We start with a nanobody that lies against its target mainly through its CDR3 loop, with support from CDR2 and the framework. The target is a bacterial PTS EIIB type-2 domain-containing protein.

Here is the target sequence: MAWEETPKPIFFERNTMSSIEAADVKKICLACEAGAGSSLMVKNSLIKKAKKAGLEVEIVHSPATQIPSDADIVVTHQGLAGVAKQSAPDNAVLIQYIMFMNDPSLNKLIKDLAEGNTITST

And here is the starting nanobody: EVQLVESGGGLVQPGGSLRLSCAASGRTFSNYAFGWFRQAPGKGRELVASIGTSADSTYYPDSVEGRFTISRDNAKRMVYLQMNSLRAEDTAVYYCAAVDVEEEWATEYYWGQGTQVTVSS

Modelled complex:
Amino acid sequence: MAWEETPKPIFFERNTMSSIEAADVKKICLACEAGAGSSLMVKNSLIKKAKKAGLEVEIVHSPATQIPSDADIVVTHQGLAGVAKQSAPDNAVLIQYIMFMNDPSLNKLIKDLAEGNTITST
Amino acid sequence: EVQLVESGGGLVQPGGSLRLSCAASGRTFSNYAFGWFRQAPGKGRELVASIGTSADSTYYPDSVEGRFTISRDNAKRMVYLQMNSLRAEDTAVYYCAAVDVEEEWATEYYWGQGTQVTVSS
């Protein structure tokens, strides 16, 4: 079976996934496991790419159990997605990454923000 | 660009072991980070192991921690997944995936075609 990963379903009110327009994104929270140095590396890389793309979004990091209630987008390693979903605001868009370097999902996030696209939970 | 071909899947009893292989053809194998994903019927694709460009940069979710081990052999251009203490819930198609860390703005993984693992008594 080819990777028809996550065919985007028809949106009917955020029952199974959330989305947000790039123009409405003000805060991105990188949700991490406490004491994990790799999350700082991912945060710094994300900030650098956002700056290269000319974005004016606030990027913070926090433990996955303590996600700010005003986060528009929550970025987390796929292994922490369950914990992050429990802590994240109900309407937050969740973006999951896998690779600590050059992750395709994080690259797509920055490009969608820069291009004014809709961002949908992964 | 890289092509990935998985092998080593099959039918095994609960408690058994399998070793999956992912052959990567193309240039500059050492620039790739890899992951093993699985997809059970009716479910989304889930990560079960990842390895960075350094062989000691590995990650495992709790569901397989202590049972699965990812490794890489740069000389042979191979990535492996050793699966021990297999359970019925490990039944899935297993995929090898790769990202080139030098492709700064790549938005997609390279994927193999998958290999079936069935754990059944």
């Amino acid at each position: 079976m080819a990777w028809e990963e996550t065919p985007k379903p028809i949106f009917f009110e955020r029952n199974t996934m959330s989305s947000i327009e790039a123009a409405d994104v003000k805060k991105i929270c990188l949700a991490c496991e406490a004491g994990a140095g790799s999350s700082l590396m991912v945060k710094n890389s994300l900030i650098k790419k956002a700056k290269k793309a000319g974005l004016e979004v606030e990027i913070v990091h926090s433990p996955a159990t303590q996600i700010p209630s005003d986060a528009d987008i929550v970025v987390t390693h796929q292994g922490l997605a369950g914990v992050a979903k429990q802590s994240a605001p109900d309407n937050a868009v969740l973006i999951q990454y896998i690779m600590f370097m050059n992750d395709p999902s994080l690259n797509k996030l920055i490009k969608d923000l820069a291009e004014g696209n809709t961002i949908t939970s992964t | 660009e890289v092509q990935l071909v998985e092998s080593g899947g099959g039918l095994v009893q609960p408690g058994g072991s399998l070793r999956l292989s992912c052959a990567a053809s193309g240039r500059t194998f050492s620039n790739y980070a890899f992951g093993w994903f699985r997809q059970a019927p009716g479910k989304g694709r889930e990560l079960v192991a990842s390895i960075g460009t350094s062989a000691d940069s590995t990650y495992y979710p709790d569901s397989v921690e202590g049972r699965f081990t990812i490794s890489r052999d740069n000389a042979k251009r191979m990535v492996y997944l050793q699966m021990n203490s297999l359970r019925a819930e490990d039944t899935a198609v297993y995929y090898c995936a790769a990202v080139d860390v030098e492709e700064e703005w790549a938005t997609e993984y390279y994927w193999g075609q998958g290999t079936q693992v069935t754990v059944s008594s």

Every structure and every verdict on binding here is computed, not measured. Residues are numbered sequentially along each chain, with no antibody scheme.

In the binder's CDR3, Val99 and Tyr109 rest on target Met99 and Pro104, while Asp100 and Glu103 make backbone hydrogen bonds with target Asn102. Binder residues Glu104 through Thr107 meet a helical, lysine-rich part of the target. From the framework, Phe37 and Leu47 cover target Ile98, and from CDR2, Tyr59 leans on target His77. Each step modifies the best design so far, which we call the current lead.

We begin by changing the binder's valine 99 to tryptophan, and the variant is predicted to bind worse. The new CDR3 side chain still lies against target Met99 and Pro104, but the nanobody shifts its position. The large indole probably needs more room than this spot offers.

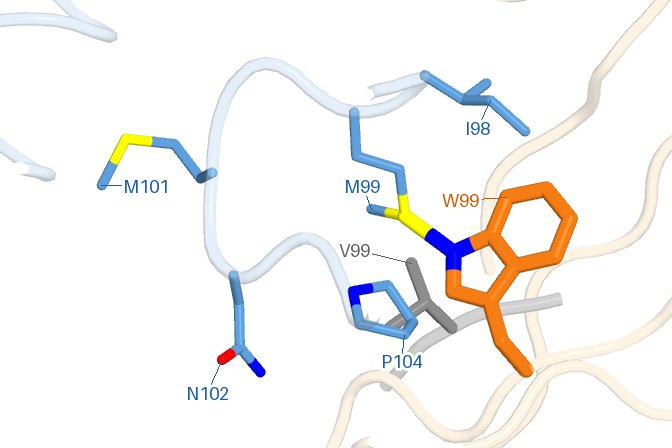
Valine 99 to tryptophan, with the old side chain gray, the new one orange, and target residues, including Met99 and Pro104, blue. Throughout, dashed lines are the polar contacts of just the one model drawn; the text counts only contacts that most of the models share.

Next, glutamate 103 to tyrosine is predicted to be harmful. The backbone hydrogen bond with target Asn102 survives, and the ring finds no new partner. Elsewhere in CDR3, Glu104 gains packing against target Lys49, while Val99 loses its packing on target Met99, a trade that may cost more than it returns.

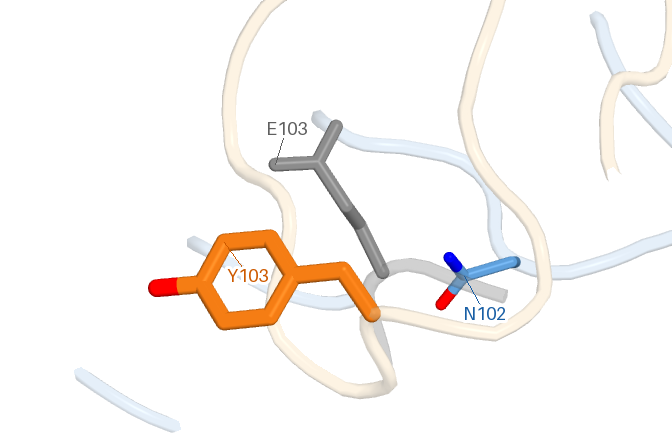
Glutamate 103 to tyrosine, beside target Asn102.

Now we combine tyrosine 59 to tryptophan, glutamate 103 to aspartate and tyrosine 109 to histidine. The result is far inferior by the score, and the nanobody cannot be placed reliably. The original residues reach target His77, Asn102 and the hydrophobic patch around Met99, respectively. With all these areas altered together, we cannot assign the blame.

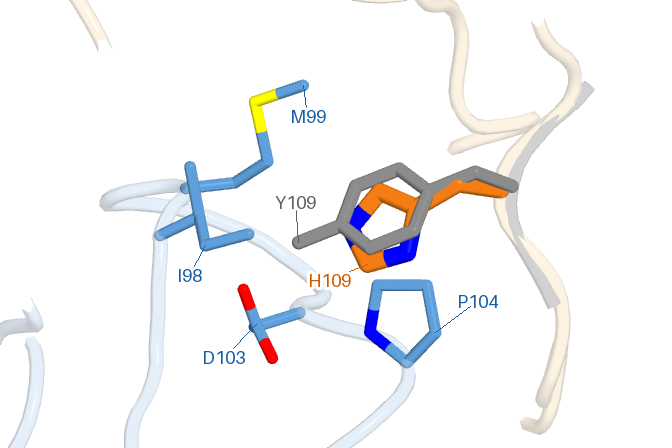
Tyrosine 109 to histidine, with target Ile98, Met99, Asp103 and Pro104.

Alanine 106 to proline, threonine 107 to aspartate and tyrosine 109 to arginine are together predicted to be strongly deleterious. No dependable complex emerges, so we can only reason from the old contacts. Proline could disturb the backbone hydrogen bond with target Asn107, aspartate changes a side chain lying against target Asn107 and Lys108, and arginine brings charge to a hydrophobic patch.

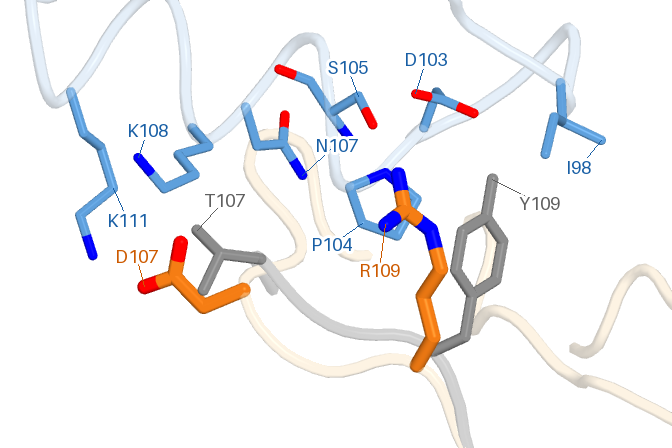
Tyrosine 109 to arginine and threonine 107 to aspartate, laid onto the earlier pose near target Ile98, Pro104, Asn107 and Lys108.

The following step takes phenylalanine 34 to tyrosine, glycine 35 to leucine and glutamate 108 to tyrosine, and the variant is predicted to bind worse. Beforehand, the two CDR1 residues only graze target Met99, and binder Glu108 only grazes target Pro104. None of the replacements makes firm contact. The nanobody moves, perhaps to accommodate the added bulk, and its framework Gln39 comes against target Phe11.

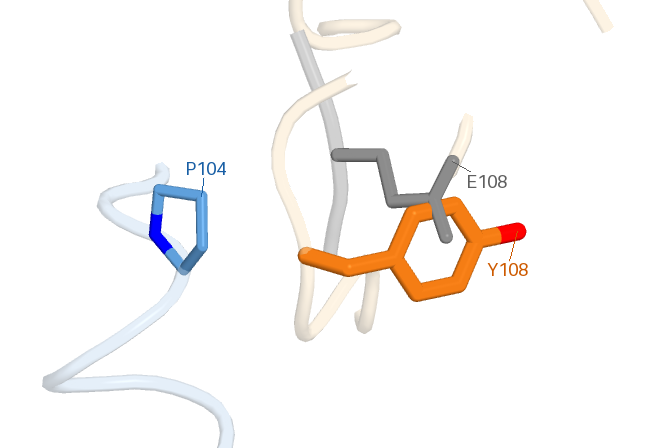
Glutamate 108 to tyrosine, next to target Pro104.

With threonine 107 to alanine alone, the design is predicted to bind far worse. The threonine sits against Asn107 and Lys108 on a target helix, and the variant has no trustworthy placement. A lone methyl group is plausibly too small to maintain that packing.

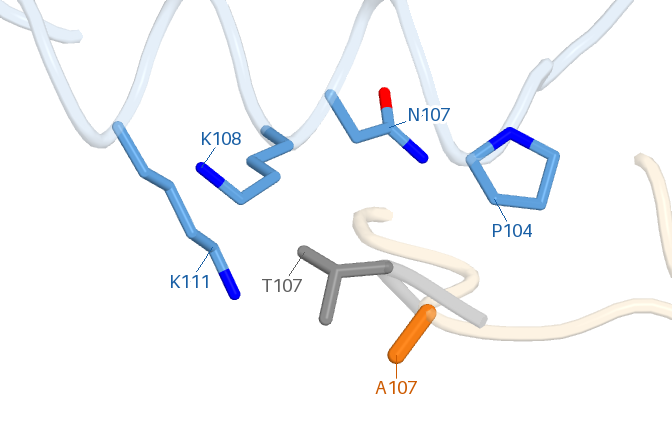
Threonine 107 to alanine, facing target Asn107, Lys108 and Lys111.

Near the start of CDR3, aspartate 100 to leucine gives a design much inferior by the score. The aspartate's link to target Asn102 is a backbone hydrogen bond, which leucine could in principle keep, yet the variant settles into no clear binding position. The contacts do not explain this, though the aspartate may help hold the loop in shape.

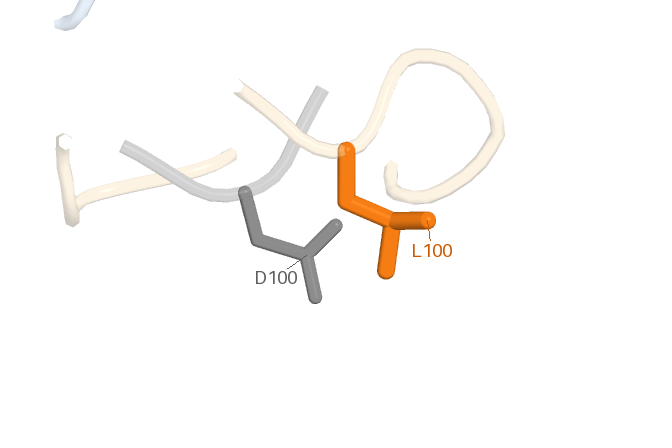
Aspartate 100 to leucine, with no target residue near enough to be drawn.

Changing threonine 107 to proline is predicted to be very harmful. Again the arrangement of the complex is uncertain. Proline removes both the hydroxyl and the backbone NH and restricts the loop's shape, which might unsettle the contact with target Asn107 and Lys108.

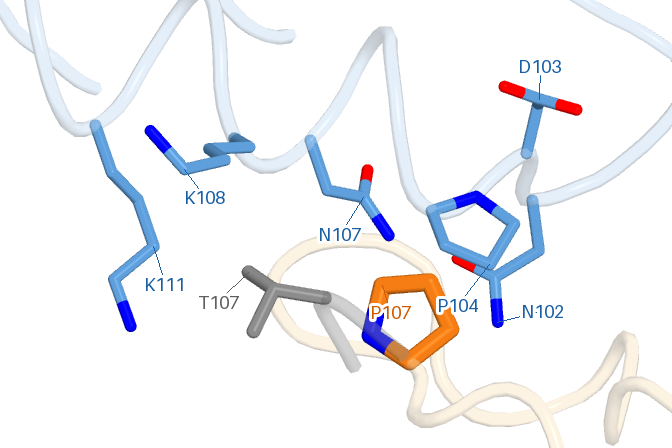
Threonine 107 to proline, laid onto the earlier pose near target Pro104, Asn107, Lys108 and Lys111.

When we take glutamate 104 to glycine, the nanobody is predicted to bind much worse. This CDR3 glutamate forms a salt bridge with target Lys52, along with backbone hydrogen bonds to target Lys49 and Asn107. Glycine has no charge to offer the lysine and makes the backbone more flexible. Either effect could be why no reliable complex is found.

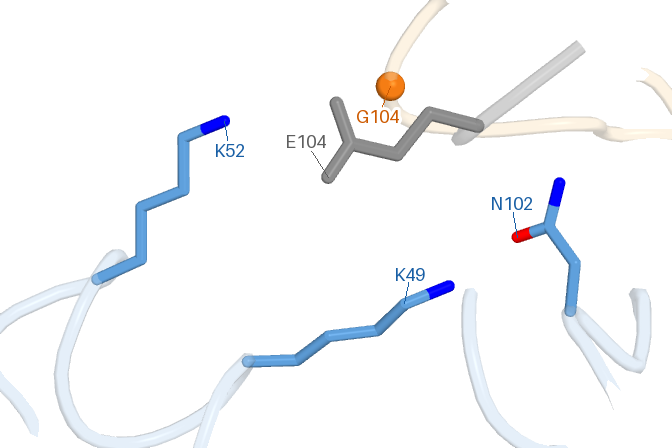
Glutamate 104 to glycine, with target Lys49, Lys52 and Asn102.

Glutamate 108 to aspartate is predicted to be strongly beneficial, and this variant replaces the starting design as the current lead. The substitution keeps the negative charge and shortens the CDR3 side chain by one methylene group. Both versions merely brush target Pro104, so the residue's own contacts do not account for the gain. Elsewhere, binder Leu47 now nestles against target Gln78, while binder Tyr109 gives up its hydrogen bond to target Asp103. The shorter side chain may let the whole nanobody seat itself more comfortably.

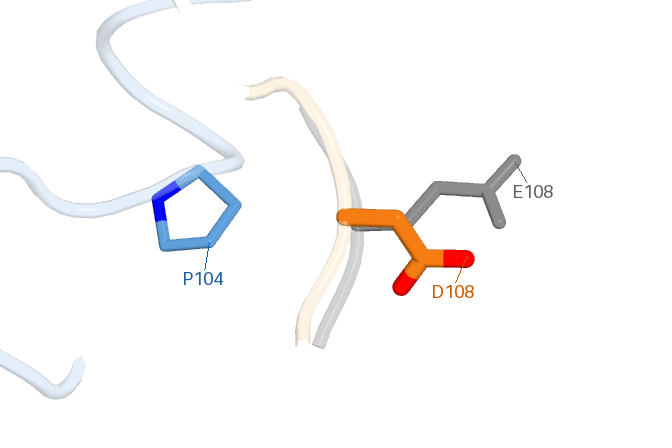
Glutamate 108 to aspartate, beside target Pro104.

With Asp108 carried forward, we change glycine 35 to lysine, and the outcome is far inferior by the score. Where the glycine hardly reaches target Met99, the lysine extends from CDR1 to lie against both Ile98 and Met99. Binder Val101 also gains a backbone hydrogen bond with target Asn102, and binder Glu104 gains packing against target Lys49. But binder Ala33, Tyr59 and Val99 lose their packing on target Met99, Gly79 and Asn102, respectively. A long, charged side chain beside a hydrophobic patch probably displaces better contacts than it makes.

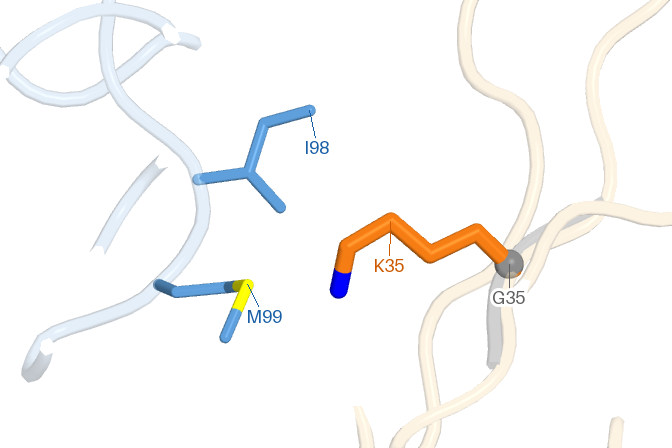
Glycine 35 to lysine near target Ile98 and Met99, with the old binder laid onto the new pose.

Over in CDR2, tyrosine 59 to serine is predicted to be highly deleterious. In the current lead, the ring spans target His77 and Gly79, whereas serine only skims His77. Binder Val101 also loses its packing on target Met101. Serine keeps a hydroxyl, which suggests that the ring is what matters here.

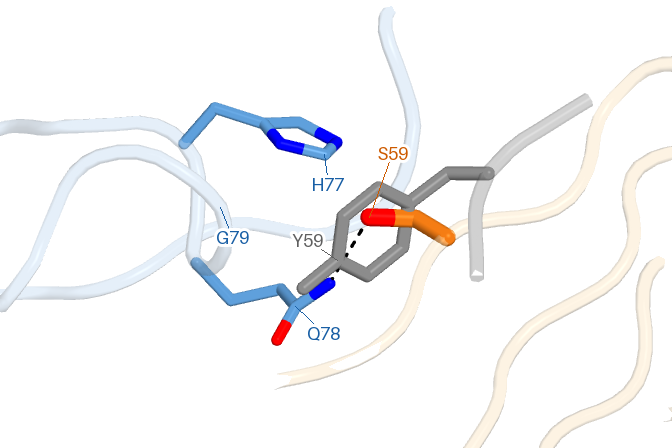
Tyrosine 59 to serine, opposite target His77, Gln78 and Gly79.

In the same loop, serine 57 to lysine is predicted to be roughly neutral, and we keep the current lead. The serine has only a glancing contact with target Phe100, and the lysine finds no lasting partner. This position seems to lie at the rim of the interface, where a charged side chain can point into solvent.

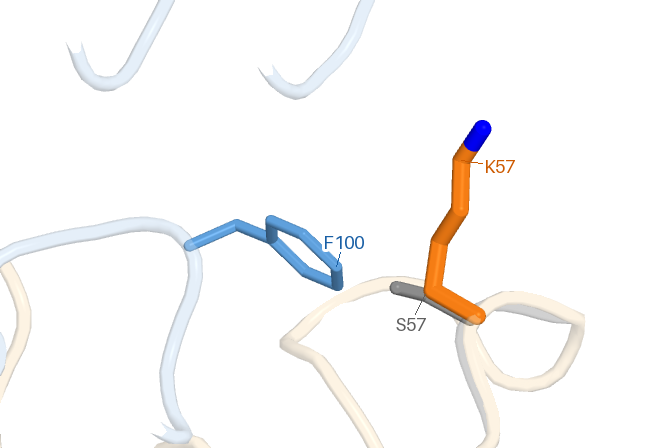
Serine 57 to lysine, near target Phe100.

Back in CDR3, alanine 106 to glutamine is predicted to be helpful, so Gln106 joins Asp108 in the current lead. The backbone hydrogen bond with target Asn107 is there before and after, and no new contact explains the improvement. A polar amide may simply suit a site near the target's asparagines better than a methyl group does.

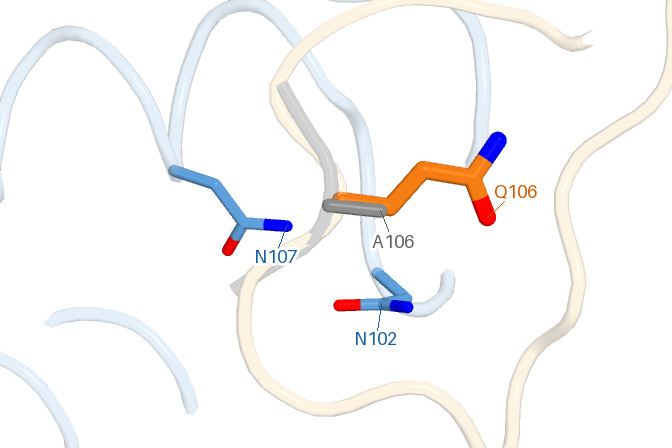
Alanine 106 to glutamine, with target Asn102 and Asn107.

Now we try tyrosine 109 to histidine by itself, and the design is predicted to bind far worse. The tyrosine covers target Met99 and Pro104, and with histidine the nanobody's position becomes doubtful. The smaller, more polar ring is probably a poor cover for this hydrophobic surface. This substitution could have been enough to spoil the earlier combination that included it, although the lead has changed since then.

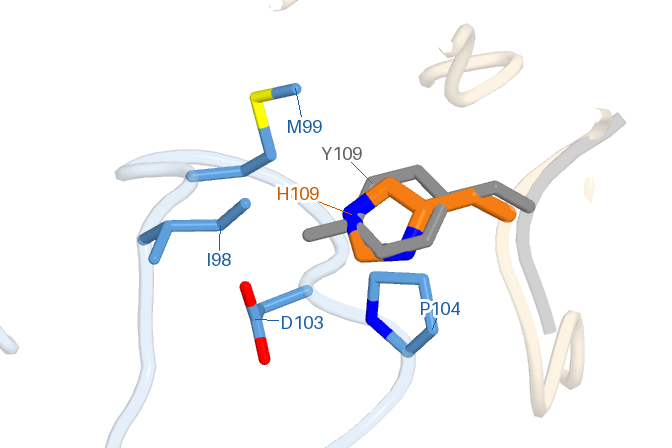
Tyrosine 109 to histidine, facing target Ile98, Met99, Asp103 and Pro104.

Returning to CDR1, glycine 35 to arginine is predicted to be severely harmful. The arginine lies against target Ile98, and binder Glu104 picks up a backbone hydrogen bond with target Asn107. Meanwhile, binder Tyr59 comes away from target Gly79, and target Asn102 loses both its packing with binder Val99 and its backbone hydrogen bond with binder Asp100. As with lysine, filling this space appears to pry neighboring contacts apart.

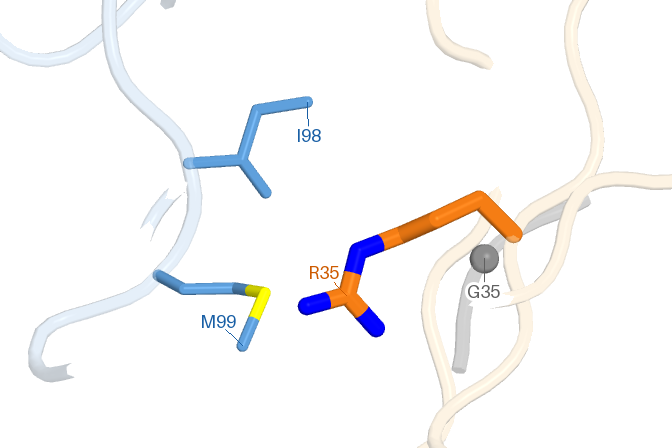
Glycine 35 to arginine, next to target Ile98 and Met99.

We then combine tyrosine 59 to methionine, threonine 107 to isoleucine and tyrosine 109 to arginine, and the variant is greatly inferior by the score. It yields no credible arrangement to inspect. We lose the rings that cover target His77 and Gly79 on one side and target Met99 and Pro104 on the other, and we alter the contact with target Asn107 and Lys108. The missing aromatic surface is a plausible cause, but this step cannot separate the substitutions.

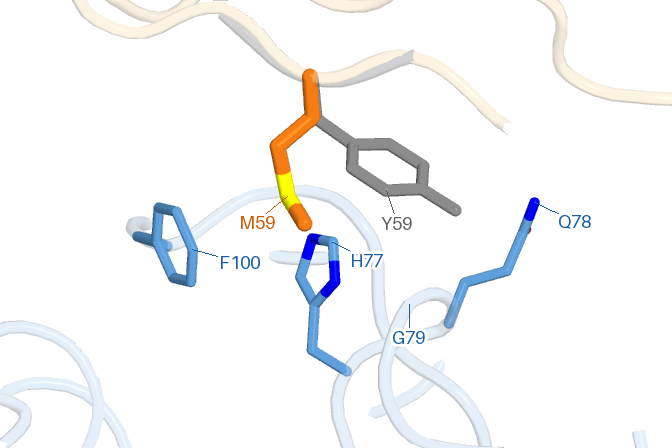
Tyrosine 59 to methionine, laid onto the earlier pose near target His77, Gln78, Gly79 and Phe100.

At the same positions, we take tyrosine 59 to phenylalanine, threonine 107 to phenylalanine and tyrosine 109 to tryptophan. This design is predicted to bind better and becomes the current lead. Binder Phe59 keeps target His77 and Gly79 and adds Gln78. Binder Phe107 stays on target Asn107 and trades Lys108 for Lys111, a residue whose long hydrocarbon stem can support a ring. Binder Trp109 holds target Met99 and Pro104 and extends to Ile98. Broader aromatic packing probably helps, though no single substitution can claim the credit.

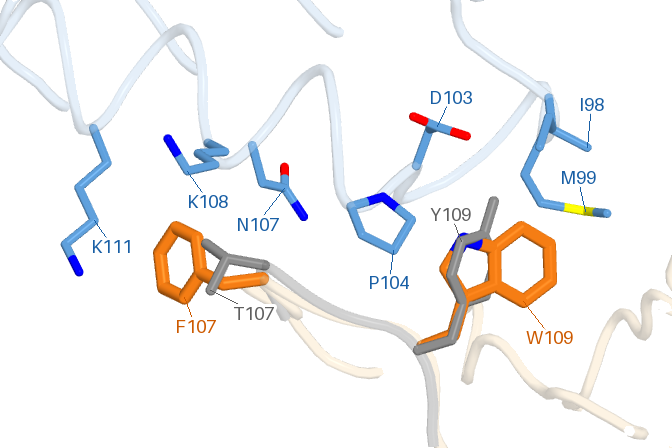
Threonine 107 to phenylalanine and tyrosine 109 to tryptophan, with target Ile98, Met99, Pro104, Asn107 and Lys111.

That design is the best overall. It carries Phe59, Gln106, Phe107, Asp108 and Trp109, has a confidently modelled interface, and is predicted to bind far better than the starting nanobody.

Here is its sequence: EVQLVESGGGLVQPGGSLRLSCAASGRTFSNYAFGWFRQAPGKGRELVASIGTSADSTFYPDSVEGRFTISRDNAKRMVYLQMNSLRAEDTAVYYCAAVDVEEEWQFDWYWGQGTQVTVSS

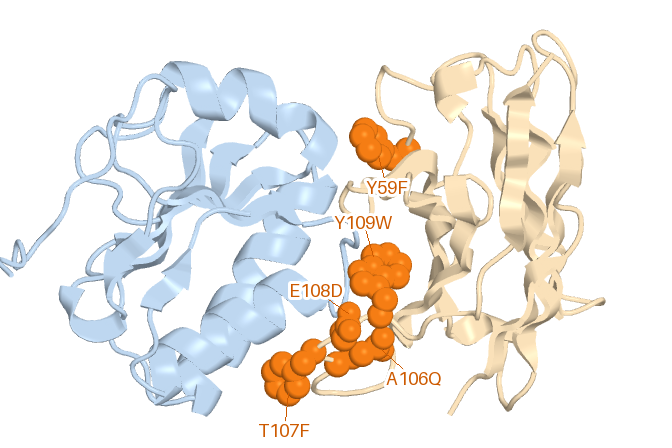
The whole final complex, with the target pale blue, the binder pale orange and the side chains that differ from the start as orange spheres.

So what does this target want from a binder? The predictions favor hydrophobic cover for target Ile98, Met99 and Pro104, supplied by a large aromatic at binder position 109, a compact valine at 99, and support from Ala33, Phe37 and Leu47. They favor a six-membered aromatic ring at binder position 59, against target His77 through Gly79. On the helical side, they favor a glutamate at binder position 104 to pair with target Lys52, with binder Trp105 and Phe107 lying along the helices, although Trp105 is never varied and Phe107 is tested only in combination. They also favor glutamine at binder position 106 and the shorter acid, aspartate, at 108, for reasons the contacts leave open.

The predictions argue against long, positively charged side chains at binder position 35, bulky rings at 99 or 103, serine at 59, histidine at 109, and alanine or proline at 107. They also favor keeping binder Asp100, along with a CDR3 shape that preserves the backbone hydrogen bonds to target Lys49, Asn102 and Asn107.